Target, a DUF721 domain-containing protein from a Saprospirales bacterium: MMFKKSNEQKLGDILKQFSSKRKIKPGYDQYRVKKWWHENMGGMINEQTSGIYLKHKALYISVSSASLRSELNMSRDALREKINRELDGEVVEKIIVR

Starting binder, a nanobody: QVQLVESGGGLVQPGGSLRLSCAASGFTDYIYEMAWFRQAPGKEREGVSWLRNILDRTTYVDSVKDRFTISRHNANNTVYLQMNMLKPEDTAIYYCAALLGVGPSYRPEDYNYWGQGTQVTVSS

Folding the sequences together gives this model.
């Protein structure tokens, strides 16, 4: 007995392929990374985050606390790996904290 | 000023469960680590569990390992301690604490902010 893909699964597959091959992927990836940050970093870190920006797979994070900046710099590789794993792709290649 | 407010303590029978909450507010500095400490009558304050703010790394003292779970709710600034299989020796005042800085510490004297404490009593 064969499984039939739902219309939602078929559309999701088409959009993923389309977004990876066209200009809309950068905006889609920026939206997903910003959403991930707000949902996963907690209130304290979000209150101290003044900017999240993804360009050319470089994630720029602006924070208002020197201690947070130092902690993020030490955690860049782990953070990149977690973001890419949870967003199911190579969305971020490097993280720049400023 | 960071303000820490604990709740959820109480009287419970051995084998029972409680969930402690620590609501944190007033963030002006980065908090590196949140922790639960406890102090039983006539004893020194001791660490129970620690939660690193980045990536939610957790640590426990051996006596509570596999019975207690520290966690954080991402949408609010609340840290929890789920305490299962409670024993009379868990009876203590439980304190929530916050550590500033860029490195871990398990020592109470290094922690910058403290709650008022919540009593947990495990008795039949």
């Amino acid at each position: 007995m064969m499984f039939k893909k739902s219309n939602e699964q078929k559309l999701g597959d088409i959009l993923k392929q389309f977004s990876s091959k066209r200009k809309i992927k950068p905006g889609y990836d920026q939206y997903r990374v910003k959403k991930w940050w707000h949902e996963n970093m907690g209130g304290m870190i979000n209150e101290q985050t003044s900017g999240i920006y993804l360009k050319h797979k470089a994630l720029y994070i602006s924070v208002s606390s020197a201690s947070l900046r130092s902690e993020l710099n030490m955690s860049r590789d782990a953070l990149r790996e977690k973001i890419n794993r949870e967003l199911d792709g190579e969305v971020v290649e490097k993280i720049i904290v400023r | 000023q960071v303000q820490l407010v604990e709740s959820g303590g109480g009287l419970v029978q051995p084998g029972g469960s409680l969930r402690l909450s620590c609501a944190a507010s007033g963030f002006t500095d980065y908090i590196y680590e949140m922790a639960w400490f406890r102090q039983a009558p006539g004893k020194e304050r001791e660490g129970v569990s620690w939660l690193r703010n980045i990536l939610d790394r957790t640590t426990y003292v051996d006596s509570v390992k596999d019975r207690f779970t520290i966690s954080r709710h991402n949408a609010n600034n609340t840290v929890y301690l789920q305490m299962n299989m409670l024993k009379p020796e868990d009876t203590a005042i439980y304190y929530c604490a916050a550590l500033l800085g860029v490195g871990p510490s398990y020592r109470p004297e290094d922690y910058n902010y403290w709650g008022q404490g919540t009593q947990v009593t495990v008795s039949s």

The site was mostly helical, spanning target residues Glu39 to Gln48 and Ser65 to Lys82. Nonpolar side chains, including Met44, Ile45, Leu68 and Leu72, lay among polar ones such as Ser67 and Glu71. The binder met this surface with all three CDR loops and two framework asparagines. Numbering is sequential along each chain rather than by an antibody scheme, and residues not marked as the target's belong to the binder.

All structures and binding effects described here were computed, and none is an experimental finding. Each candidate was compared with the parent sequence, the best design up to that point.

## Candidate 1

With Tyr30Leu/Leu55Tyr, predicted binding suffered badly. In the parent sequence, Tyr30 of CDR1 lay against target Ile45, Ser67, Leu68 and Glu71, while Leu55 of CDR2 met target Ala78 and Lys82. The candidate could not be placed reliably, and either the lost ring at 30 or the added bulk at 55 may have been responsible.

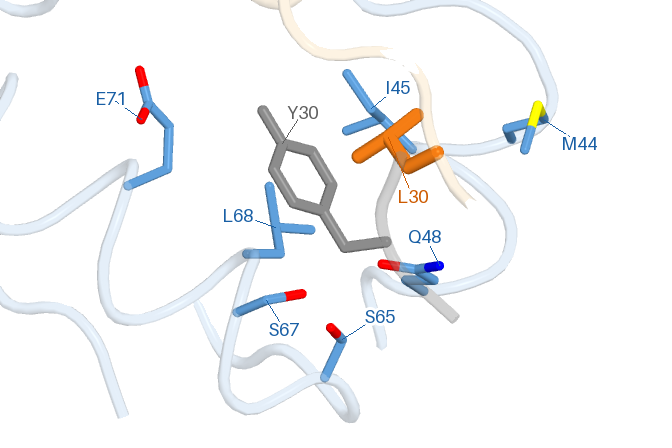
Tyr30Leu near target Ile45, Leu68 and Glu71, with the old side chain gray, the new one orange and target residues blue. Throughout, dashed lines are the polar contacts of just the one model drawn; the text goes by what most predictions agree on, which may be fewer bonds.

## Candidate 2

The modelled grip of the Tyr30Lys variant loosened, and its position became uncertain. Lysine might in principle pair with target Glu71, but a flexible, charged chain was probably a poor substitute for a broad ring against target Ile45 and Leu68.

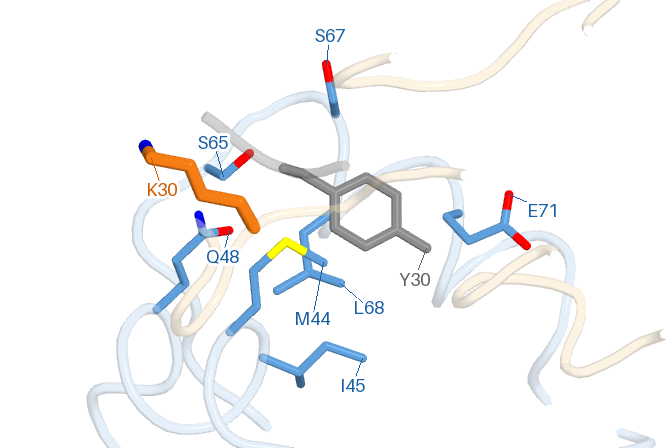
Tyr30Lys laid onto the parent's pose, near target Ile45, Leu68 and Glu71.

## Candidate 3

The predicted effect of Asn53Leu/Ile54Leu on affinity was beneficial. In CDR2, Asn53 had only grazed target Met44 and Ile45, whereas Leu53 packed against that methionine, a plausible match of nonpolar groups. Leu54 kept target Glu71 and Leu72 but gave up Ile45. Elsewhere, Asp29 gained a hydrogen bond to target Ser65, and Phe27 left target Met44. Neither mutation could be credited alone, and both were carried forward.

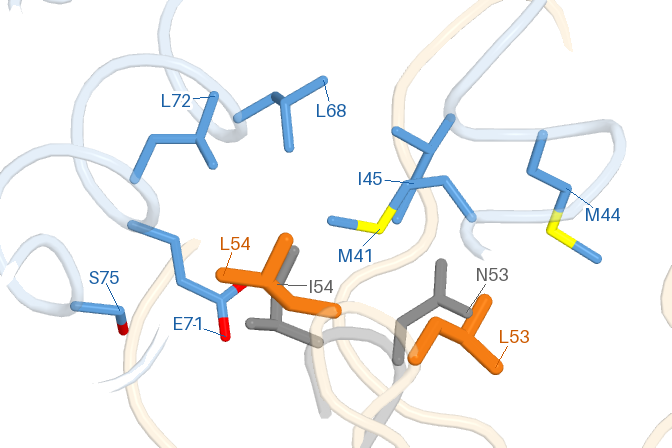
Asn53Leu/Ile54Leu beside target Met44, Ile45, Glu71 and Leu72.

## Candidate 4

After Tyr30Phe/Leu55Trp, computed affinity was reduced. Phenylalanine removed only the hydroxyl of Tyr30, while tryptophan greatly enlarged a side chain that had rested on target Ala78 and Leu79. With no dependable pose, the loss of a polar group could not be distinguished from crowding.

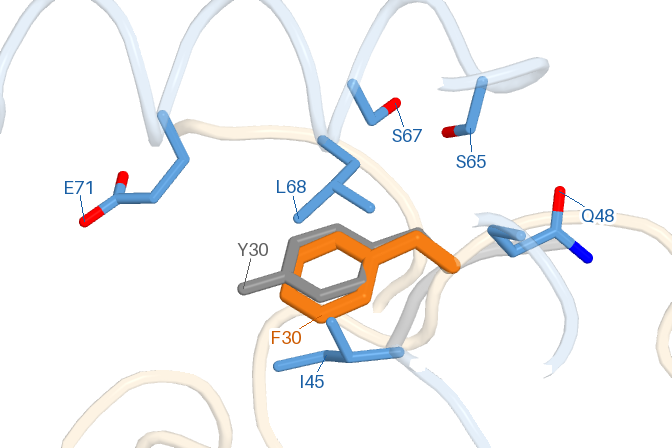
Tyr30Phe near target Ile45, Ser67, Leu68 and Glu71.

## Candidate 5

In the model, Asp29Ser/Tyr30Gly appeared to compromise binding severely, leaving no clear bound arrangement. Serine shortened the residue that had hydrogen-bonded to target Ser65. Glycine removed the neighboring ring altogether, presumably sacrificing its packing and making CDR1 more flexible.

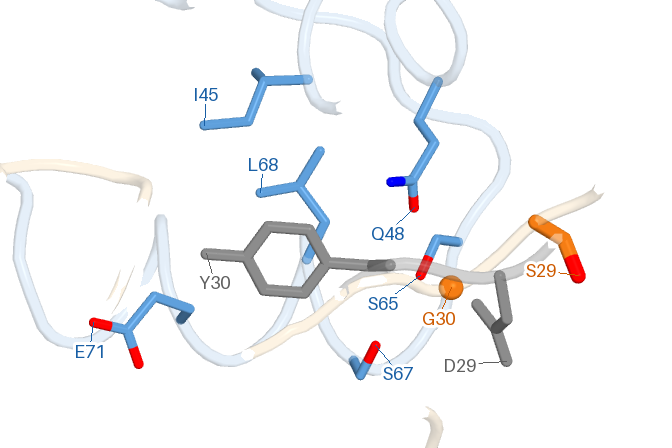
Asp29Ser/Tyr30Gly near target Ser65, Ser67, Leu68 and Glu71.

## Candidate 6

According to the prediction, Tyr30Gly/Leu53Phe probably impaired recognition of the target greatly. Again, no reliable pose emerged. A ring at position 53, where leucine had touched target Met44, evidently did not compensate for the one removed from position 30.

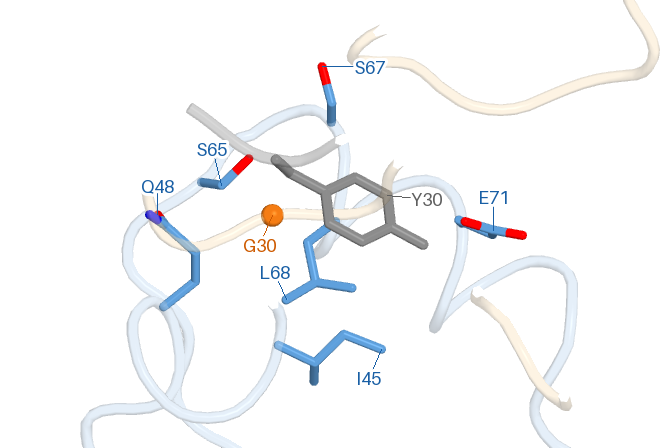
Tyr30Gly superimposed on the parent's pose, near target Ile45, Leu68 and Glu71.

## Candidate 7

With Tyr30Arg/Pro104Ser, predicted binding suffered heavily, and the docking was uncertain. Pro104 in CDR3 had made no lasting contact, although it may have stiffened its loop. Arginine, like lysine, put a charge where tyrosine had covered target Ile45 and Leu68, which seemed the likelier cause.

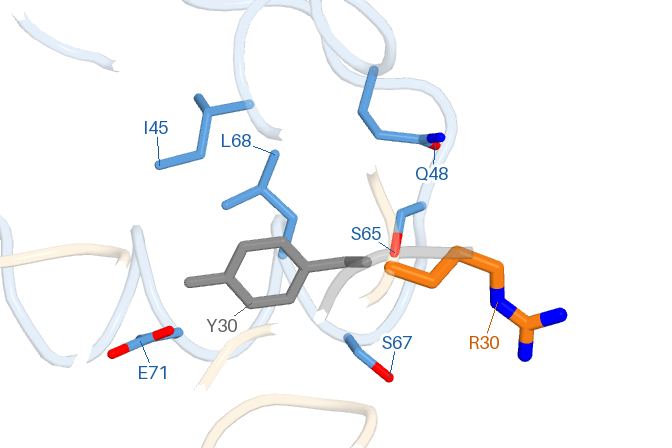
Tyr30Arg laid onto the parent's pose, near target Ile45, Leu68 and Glu71.

## Candidate 8

The modelled grip of the Gly103Arg variant tightened. Neither residue at this CDR3 position touched the target consistently. Phe27 regained target Met44 and Leu55 reached target Lys82, while Arg52 lost a salt bridge to target Glu71. Replacing glycine may have restricted the loop, but the contacts gave no direct explanation. Arg103 joined the parent sequence.

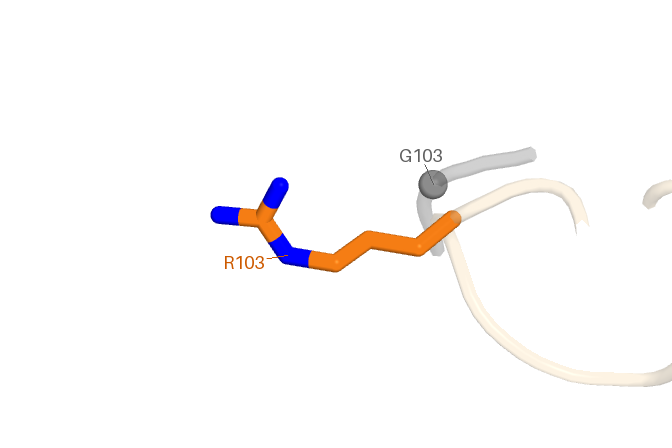
Gly103Arg, with no target residue close enough to be drawn.

## Candidate 9

The expected effect of Ile31Val/Leu55Ser on affinity was detrimental. In CDR1, Val31 packed on target Met44, which Ile31 had only brushed, but Phe27 lost that contact. Leu55 had covered target Ala78, Leu79 and Lys82, whereas the small, polar serine scarcely reached the lysine. Lost nonpolar packing was a reasonable, though unisolated, explanation.

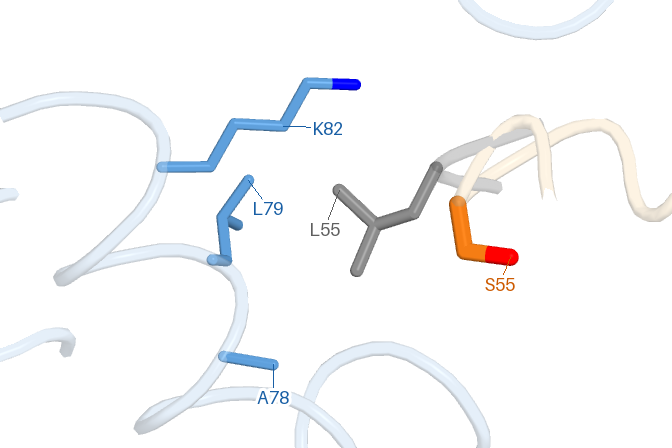
Leu55Ser beside target Ala78, Leu79 and Lys82.

## Candidate 10

After Arg57Ile/Gly101Asp, computed affinity was greatly improved. Position 57 in CDR2 made no steady contact before or after, and Asp101 in CDR3 gave up glycine's faint touch on target Ser67. However, Tyr30 extended its packing to target Met44 and Gln48, and the salt bridge from Arg52 to target Glu71 returned. Leu53 eased away from target Met44, and Leu55 from target Lys82.

The benefit therefore seemed indirect, perhaps arising from loop shape or lower positive charge. Both mutations were carried forward, their separate contributions unknown.

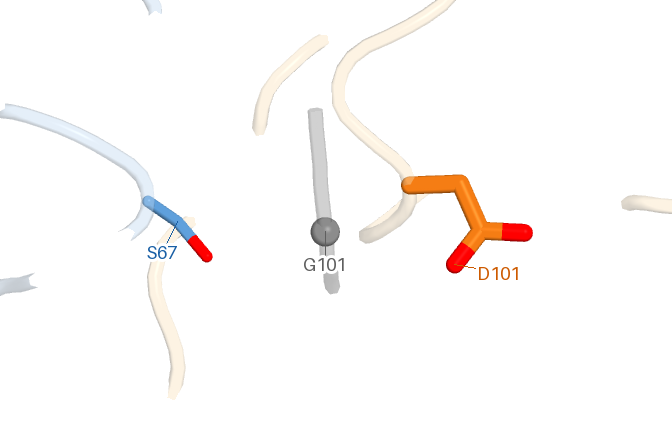
Gly101Asp near target Ser67.

## Candidate 11

In the model, Tyr30Arg/Leu53Asn appeared to compromise binding severely. Tyr30, which by now also hydrogen-bonded to target Glu71, gave way to an arginine paired with target Glu47. Asn53 lost leucine's light touch on target Met44 and Ile45.

The binder shifted, drawing Phe27 and Ile31 off target Met44 and Tyr32 off target Glu71. The new salt bridge and fresh contacts from Leu55, Val102 and Pro104 apparently could not replace the original packing.

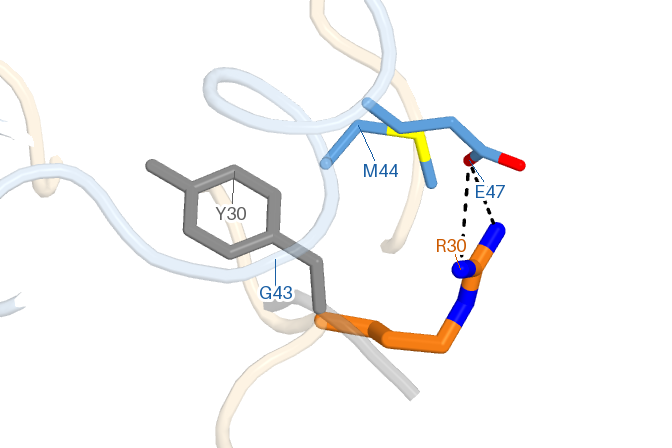
Tyr30Arg near target Gly43, Met44 and Glu47, with the old binder laid onto the new pose.

## Candidate 12

According to the prediction, Tyr30Trp/Tyr32His probably impaired recognition. Tryptophan, also an aromatic hydrogen-bond donor, kept the bond to target Glu71 and most of tyrosine's packing, though not target Gln48. In CDR1, Tyr32 had packed on target Glu71, and His32 both touched and hydrogen-bonded to that residue and target Ser67. Val102, meanwhile, lost the serine. Extra hydrogen bonds were thus no guarantee of improvement, perhaps because polar groups must shed water to form them.

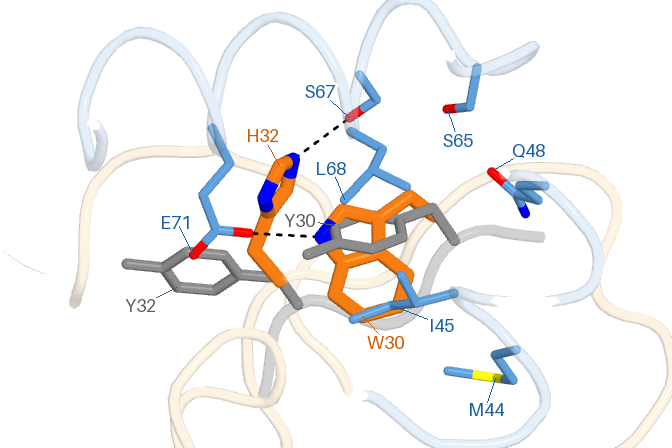
Tyr30Trp/Tyr32His near target Met44, Gln48, Ser67 and Glu71.

## Candidate 13

With Ile31Leu, predicted binding suffered badly. Both isomers packed on target Met44, but neighboring Tyr30 lost target Met44 and Gln48, and framework Arg72 lost a hydrogen bond to the backbone of target Met41. Asp29 regained its bond to target Ser65. Moving the side chain's branch point may have altered how CDR1 presented the tyrosine.

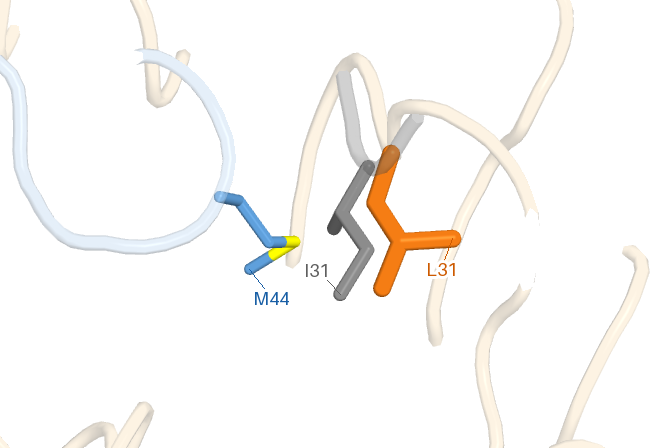
Ile31Leu beside target Met44.

## Candidate 14

The modelled grip of the Arg52Tyr variant loosened sharply, and no trustworthy pose remained. Neutral tyrosine could not reproduce the CDR2 salt bridge to target Glu71. Since candidate 8 had advanced without that bridge, poor accommodation of the ring may also have contributed.

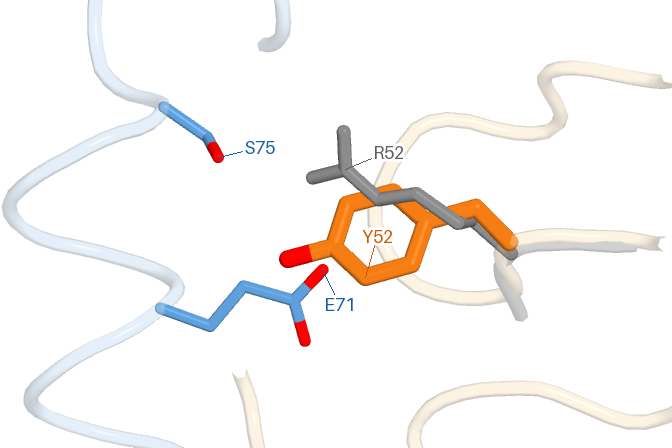
Arg52Tyr superimposed on the parent's pose, near target Glu71 and Ser75.

## Candidate 15

The predicted effect of Tyr30Leu/Leu53Asp on affinity was strongly detrimental, and the binder's placement was unresolved. Leucine lacked tyrosine's breadth and could not hydrogen-bond to target Glu71. Aspartate introduced a charge near nonpolar target Met44 and Ile45. Either change could have been costly.

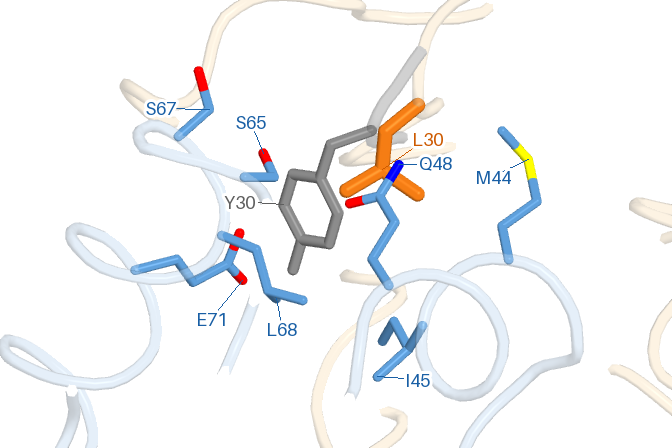
Tyr30Leu near target Met44, Ile45, Gln48 and Glu71.

## Candidate 16

After Phe27Tyr/Leu54Tyr, computed affinity was reduced, and the binder adopted a different pose. In CDR1, Tyr27 lost phenylalanine's contact with target Met44. Leu54 had lain against target Met41, Glu71 and Leu72, whereas Tyr54 met target Met41, Gly42 and Ile45. The larger, more polar side chains may have fitted the original arrangement poorly.

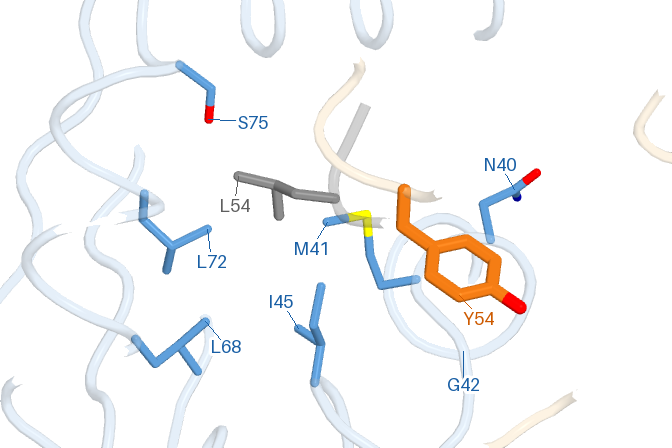
Leu54Tyr among target Met41, Gly42, Ile45 and Leu72.

## What the target favored

The best design was candidate 10, which carried Asn53Leu/Ile54Leu/Arg57Ile/Gly101Asp/Gly103Arg. It had a confidently modelled interface and was predicted to bind far better than the starting binder.

Final sequence: QVQLVESGGGLVQPGGSLRLSCAASGFTDYIYEMAWFRQAPGKEREGVSWLRLLLDITTYVDSVKDRFTISRHNANNTVYLQMNMLKPEDTAIYYCAALLDVRPSYRPEDYNYWGQGTQVTVSS

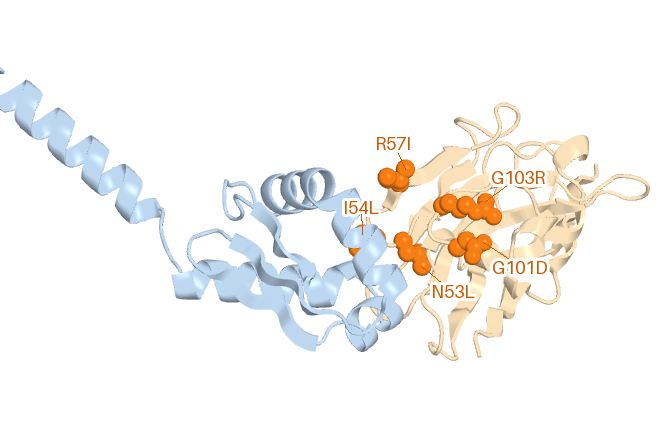
The whole final complex, with the target pale blue, the binder pale orange and side chains differing from the start as orange spheres.

The predictions favored tyrosine at binder position 30, spread over target Met44, Ile45, Gln48, Ser67 and Leu68 and hydrogen-bonded to target Glu71. Every candidate that replaced it fell behind, although only lysine was tried alone. Around it, they favored nonpolar Phe27 and specifically isoleucine at 31 against target Met44, with positively charged Arg52 and the packing of Tyr32 and Val102 at target Glu71.

Medium-sized aliphatic side chains suited CDR2, with Leu54 on target Met41 and Leu72, and Leu55 on target Leu79. Framework Arg72, Asn74 and Asn77 supplied hydrogen bonds to the target backbone between Glu39 and Gly43. Ile57, Asp101 and Arg103 accompanied predicted gains without steady contacts of their own.

The predictions argued against small or charged residues at 30, leucine at 31 and tyrosine at 52. On the weaker evidence of paired mutations, they also disfavored aromatic or polar replacements for the leucines at 53 to 55.